Biochemist: The target is biotin--[acetyl-CoA-carboxylase] ligase from Micrococcus.

Target sequence: MHPDDAPTPDLTWLDSAGSTQDELLARLDREGHRHGAAVATADQRAGRGRHSRVWSAAPGAALALSVYLRPESGGVPISPAHLSWLSLVASATVAERLAARGVPTHVKWPNDVLATDGRKLCGVLATVALSSDGKGPGVVVGMGVNLDHRGAAPVDTATDLAEWIGADAVPAPRDLAVELRDAVVAAVDRFAAGVAGQTAAVDGHGQVLADPHALALQDGRV

Starting binder: MSEEEKEKEKRKRLKEFLQKFFKFSQEIHEIMYDYMENGDDPEEVKEIFKFVDEIEKRMDKMVEKLMKNPDDFTIEDVDKFLKELKEKLEKFA

A model of the two together, with the target as the first chain:
Amino acid sequence: MHPDDAPTPDLTWLDSAGSTQDELLARLDREGHRHGAAVATADQRAGRGRHSRVWSAAPGAALALSVYLRPESGGVPISPAHLSWLSLVASATVAERLAARGVPTHVKWPNDVLATDGRKLCGVLATVALSSDGKGPGVVVGMGVNLDHRGAAPVDTATDLAEWIGADAVPAPRDLAVELRDAVVAAVDRFAAGVAGQTAAVDGHGQVLADPHALALQDGRV
Amino acid sequence: MSEEEKEKEKRKRLKEFLQKFFKFSQEIHEIMYDYMENGDDPEEVKEIFKFVDEIEKRMDKMVEKLMKNPDDFTIEDVDKFLKELKEKLEKFA
């Protein structure tokens, strides 16, 4: 295969999983740490949350998606100091994609995607991952997107896509997983390119053009 | 301890170091977010962004040393380094 024709890393859809974070980490060790490699399911039973909390939902009620991110610019991987920005970029990207589908969103720093009424639509978790290829660390970003709880929300502070756009308009979970993975990869690639070129990011009026930190924070304020 | 076990322990320690830098970077995000949310002056926003760029460059230099020679460092060394950076950020908090 010609290098310019290299395939996009697969998104592996699982009928069920304990944790897409753990599953992706194991797959990366076996198959290599390829930027954009992903695992997703709509039936996650032992998902991880912040502070050792467990993320779980009835089968089909939420999408669990984990994506490995190590973007490059000019063949140079993102610096380790910028890894934590990738999780914020991912959260902002999810918020933008859900807003484009008619669900009004914003990011509650550092990771949560909320509807405008303050209820949670998506949680985002990040884990640093080392690779054996010598190219430096990346991050596995996990995203739990509430799709349709069918009237049985797990907590009063949660909402889902079905509540805002109707159950018939909720995308198939696998289609949403592909959309979100692709959008997140594109967004972190833009962030990495911005960081690599940042020293020239001020226009003739003194405004900060294309500052990746500002773009990441502003995108999260949808 | 076998060479494989030594390499696993070295990678585990390096992962722990990197996770501390990751968590510290999230504190930077919070400060920058608060400053953007509550700040009135475009020049002050530029000032914190320039300062964060300096902090991130210092973090990258330290991470480079850690990755090259992780056995030369302890968790306490990393904690001290991050504490010094945090003290520099206090003027923006």

Structural biologist: Every structure and binding outcome we discuss is a computational prediction, not a measurement.

Biochemist: The first trial is F22L. In the binder's first helix, F22 rests against target L83, S84, A126 and V128. Is this edit predicted to favor binding?

Structural biologist: Yes, and it becomes the working design. Leucine gives up L83 but keeps the rest. The binder resettles, bringing its M32 and M36 onto target W109 and its Y33 onto target K108. A smaller nonpolar side chain may let the helix sit better along its length.

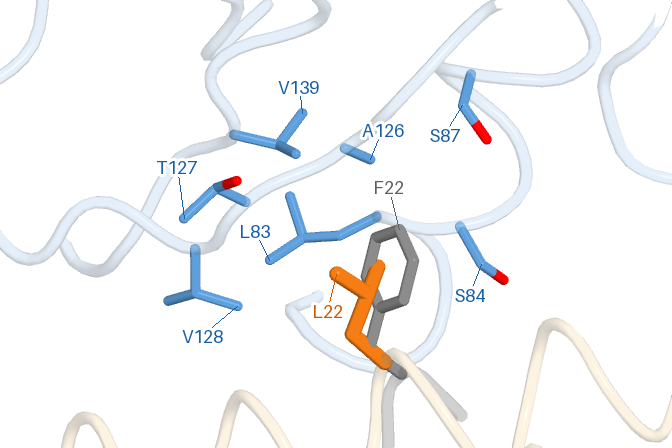
F22L near target L83, S84, A126 and V128, with the old side chain gray, the new one orange and target residues blue. Each close-up shows one of several predicted models, with close polar atoms joined by dashes; the text counts only contacts that most of the models share.

Biochemist: In the second helix, F49 now touches target L215. What does F49E do to the modelled strength of the complex?

Structural biologist: It weakens it. Glutamate finds no lasting partner, the binder moves, and its M32 leaves target W85 and W109. A charged group is probably a poor substitute for a ring beside leucine. F49 stays.

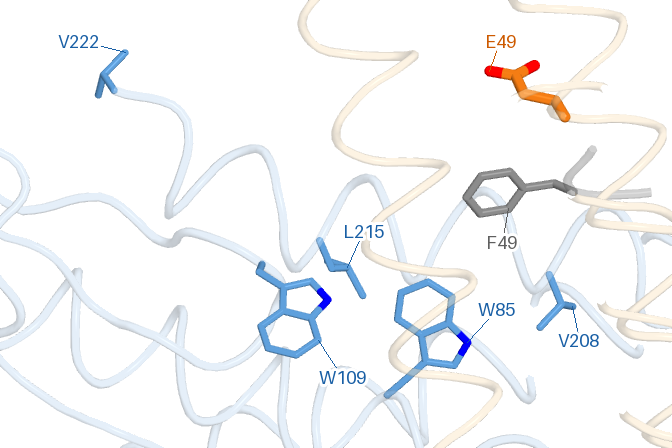
F49E with target W85, W109, V208 and L215.

Biochemist: Binder L22 contacts target S84, A126 and V128. After L22Y, how does predicted binding compare with the working design?

Structural biologist: It is worse, although tyrosine also reaches target L83 and V139 and hydrogen-bonds to S87. The contacts that binder M32, Y33 and M36 gained with leucine disappear. I suspect the ring buys local contact at the expense of fit farther along the helix.

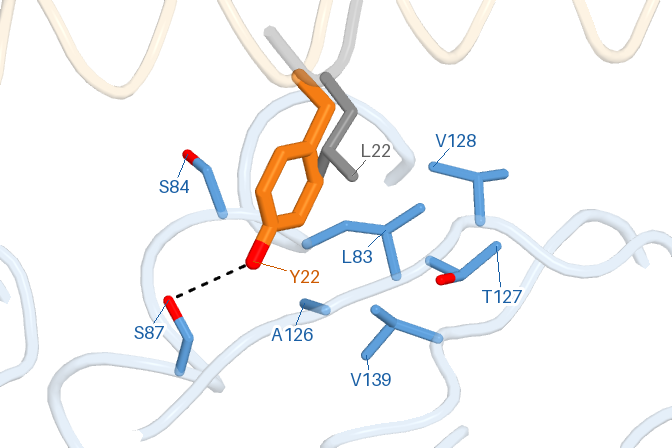
L22Y with target L83, S84, S87, A126, V128 and V139.

Biochemist: Is L22M, at that same S84, A126 and V128 patch of the target, expected to be favorable?

Structural biologist: No, strongly unfavorable. Methionine keeps those partners and adds target V139, but the binder shifts and loses the same M32, Y33 and M36 contacts. Being nonpolar seems insufficient here, and leucine's compact, branched shape may matter.

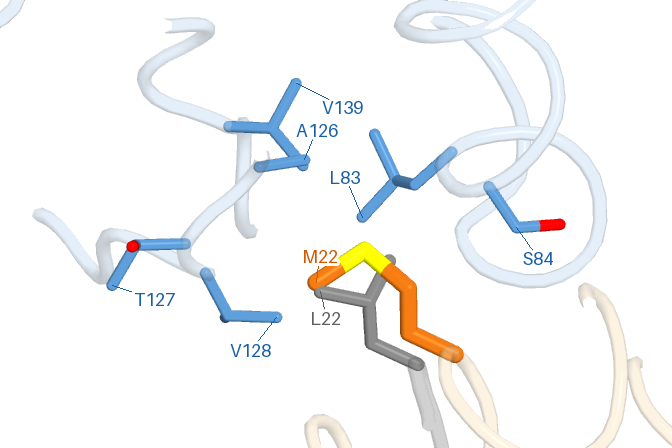
L22M with target S84, A126, V128 and V139.

Biochemist: E56, in the binder's second helix, hydrogen-bonds to target H82 and W85. What does E56R do to the computed strength of the complex?

Structural biologist: Nothing notable, so E56 stays. Arginine loses those bonds and only grazes W85. Since even reversing the charge is tolerated, the glutamate's bonds probably bring little net benefit.

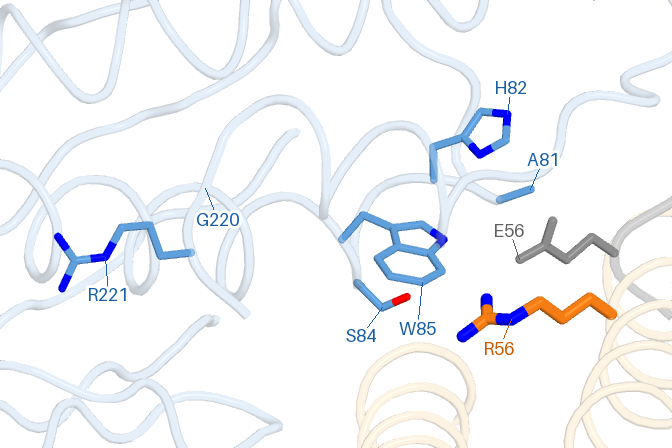
E56R with target H82, W85 and R221.

Biochemist: With L22Q replacing the leucine against target S84, A126 and V128, how does modelled binding compare?

Structural biologist: It is far worse than in the working design. Glutamine loses A126, the binder moves, and its Q19 no longer hydrogen-bonds to the backbone of target V128. Binder M32 and Y33 also leave target W109 and K108. A polar amide likely suits this largely nonpolar patch poorly, and L22 remains.

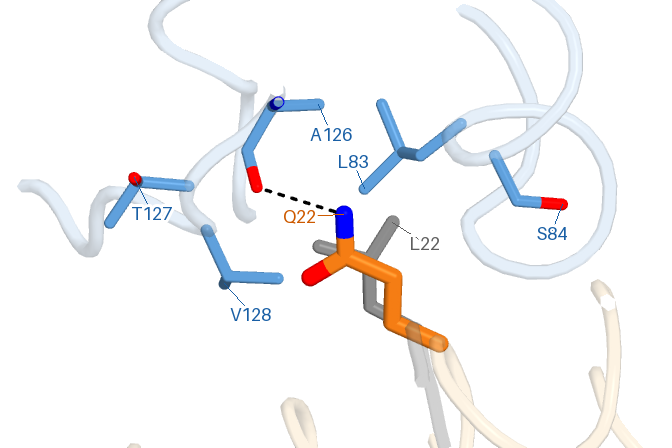
L22Q with target S84, A126 and V128.

Biochemist: S25, in the first helix, only brushes target A81 and S84. Is S25N a favorable edit in the predictions?

Structural biologist: It is neutral and is not kept. Asparagine hydrogen-bonds to the A81 backbone and lies against S84, while binder M32 loses target W109. Gain and loss may cancel, and a new hydrogen bond often just replaces one to water.

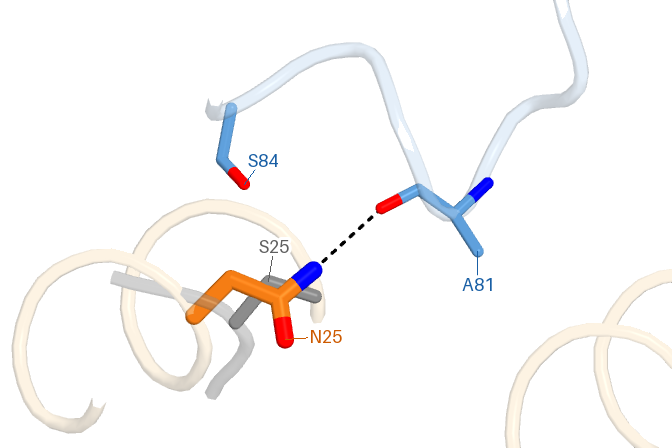
S25N with target A81 and S84.

Biochemist: D60, in the second helix, hydrogen-bonds to target S79. What is D60V predicted to do to the complex?

Structural biologist: Weaken it. Valine touches target A81, but its side chain cannot hydrogen-bond. The binder shifts, and its M32 and E56 both lose their links to target W85. The aspartate may help position this helix against the target's loop, so it stays.

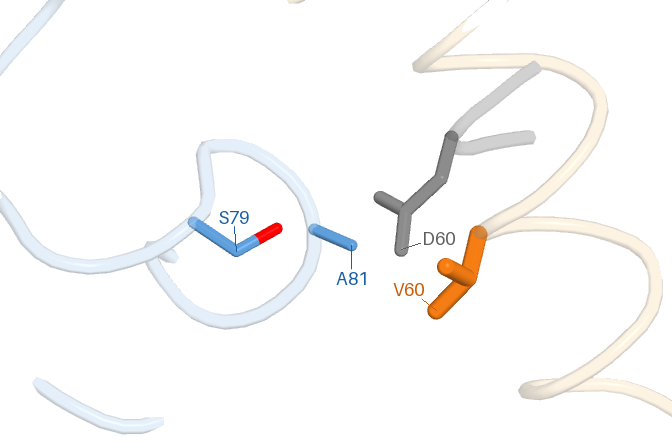
D60V with target S79 and A81.

Biochemist: Next door, binder M59 has only glancing contact with target A81. How does M59L compare with the working design in predicted binding?

Structural biologist: It is comparable, and M59 stays. Leucine skims A81 just as lightly, which suggests this position contributes little directly.

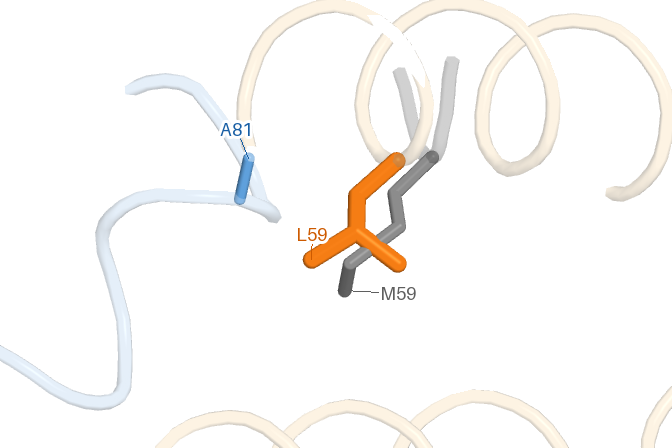
M59L with target A81.

Biochemist: Farther along that helix, V63 sits against target P80. Is V63M expected to help binding?

Structural biologist: It neither helps nor harms, so V63 stays. Methionine keeps P80 and extends to target A81. Valine apparently supplies enough nonpolar surface for this loop already.

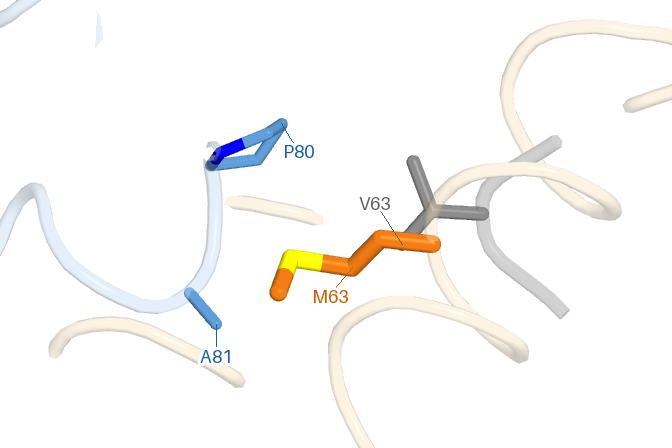
V63M with target P80 and A81.

Biochemist: In the first helix, K15 lies against target V128. What does K15I do to the modelled strength of the complex?

Structural biologist: It lowers it. Isoleucine contacts target L130 instead, and as the binder moves, its M32, Y33 and M36 lose the target's K108 and W109 patch. Lysine's long, flexible carbon chain may fit over V128 better than a stiffer, branched one. K15 stays.

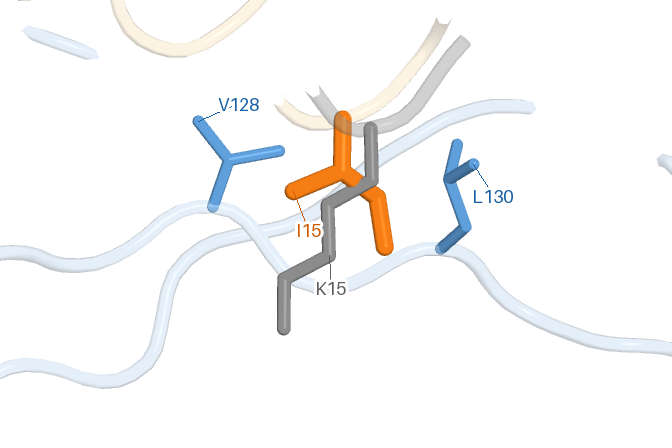
K15I with target V128 and L130.

Biochemist: Binder Q26 lightly touches target S84, S87, P110 and A126. Where does Q26H leave predicted binding relative to the working design?

Structural biologist: About level, and it is not adopted. Histidine hydrogen-bonds to S87 and the S84 backbone, and rests against S84 and P110. The cost of pulling polar groups out of water may offset those gains.

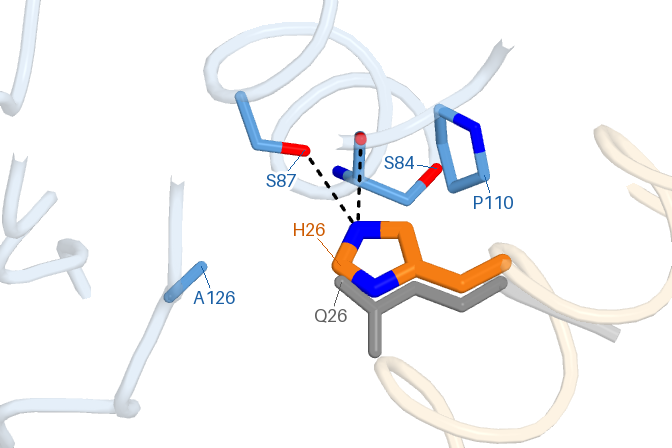
Q26H with target S84, S87, P110 and A126.

Biochemist: D53, in the second helix, has no persistent partner on the target. Do the predictions favor D53L?

Structural biologist: They are neutral on it, so D53 stays. Leucine just reaches target H213, probably burying too little surface to matter.

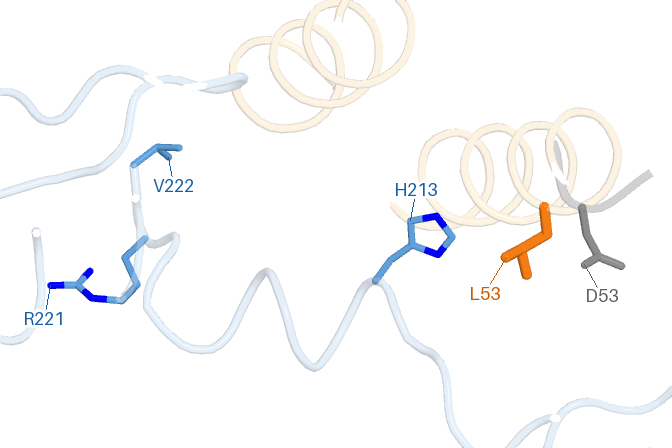
D53L with target H213, R221 and V222.

Biochemist: Binder E56 still hydrogen-bonds to target H82 and W85. What does E56F do to the computed strength of the complex?

Structural biologist: It strengthens it, and the working design now carries F22L+E56F. Phenylalanine lies against both H82 and W85. The binder adjusts so that its L18 meets target P80, its V63 meets A81, and its Q26 hydrogen-bonds to S87. Those aromatic target residues seem to prefer a nonpolar ring to either charge tried here.

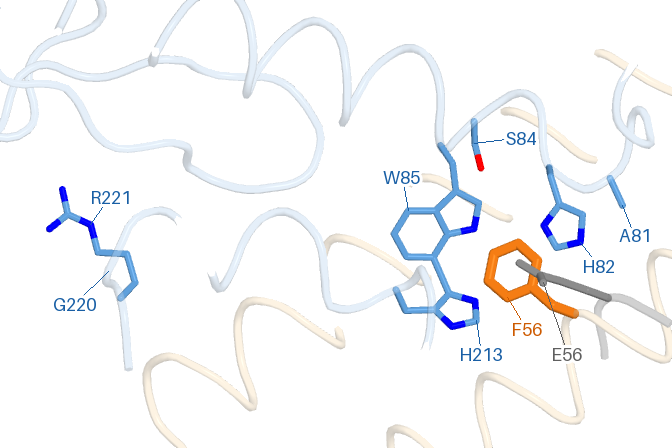
E56F with target H82, W85 and H213.

Biochemist: In the first helix, E30 grazes target W109 and P110. After E30K, how does predicted binding compare with the working design?

Structural biologist: It is far worse, so E30 stays. Lysine settles against W109, but binder M32 loses that tryptophan, H29 loses target P110, and Q26 loses its bond to target S87. Repulsion from nearby target K108 is possible, though the contacts don't establish why the drop is so large.

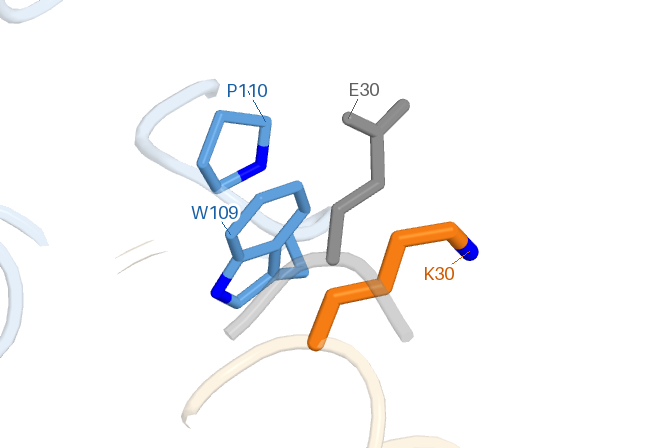
E30K with target W109 and P110.

Biochemist: Binder L18, also in the first helix, touches target P80, V128 and P137. Is L18T predicted to be favorable?

Structural biologist: No, it is strongly unfavorable, and L18 stays. Threonine keeps V128 and P137 but loses P80. Binder Q19 and Q26 also lose hydrogen bonds to the target's A126 backbone and S87, respectively. Threonine is probably too short and polar to fill this nonpolar hollow.

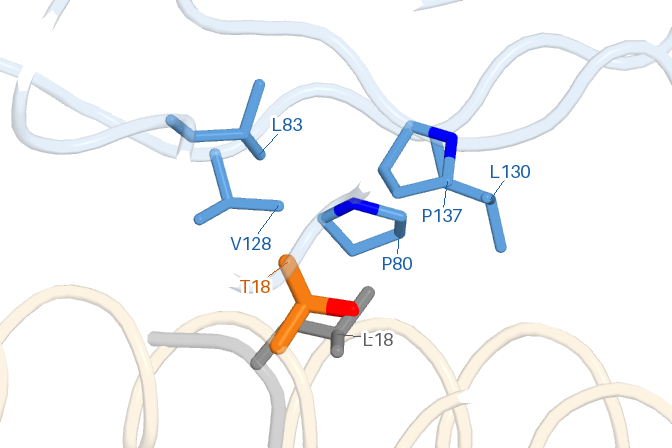
L18T with target P80, V128 and P137.

Biochemist: Which design comes out best overall?

Structural biologist: F22L+E56F. It is predicted to bind far better than the starting design, and its interface is modelled with confidence.

Final binder: MSEEEKEKEKRKRLKEFLQKFLKFSQEIHEIMYDYMENGDDPEEVKEIFKFVDEIFKRMDKMVEKLMKNPDDFTIEDVDKFLKELKEKLEKFA

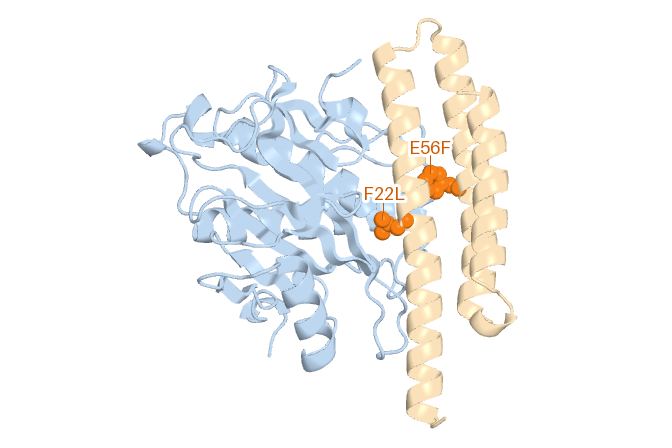
The final complex, with the target pale blue, the binder pale orange and the side chains changed by F22L+E56F as orange spheres.

Biochemist: So what does this target want from a binder?

Structural biologist: The predictions favor well-fitted nonpolar side chains along both contacting helices. In the first, that means leucine at 18 against target P80, V128 and P137, and leucine at 22 against S84, A126 and V128, with lysine kept at 15 and glutamate at 30. Binder M32, Y33 and M36 cover the target's K108 and W109 patch. They are not edited directly, but many unfavorable edits disturb them. Binder Q19 and Q26 add hydrogen bonds to the target's strand backbone and S87.

In the second helix, the predictions favor phenylalanine at 56 against target H82 and W85, and aspartate at 60 beside S79. Phenylalanine also beats glutamate at 49, although it has no steady target contact in the final model. Binder positions 25, 26, 53, 59 and 63 tolerate the edits tried without gaining from them.

The predictions argue against aromatic, long or polar side chains at 22, a small polar one at 18, isoleucine at 15, lysine at 30 and valine at 60. Extra contacts at one position seem worth little if they unseat the rest of the helix.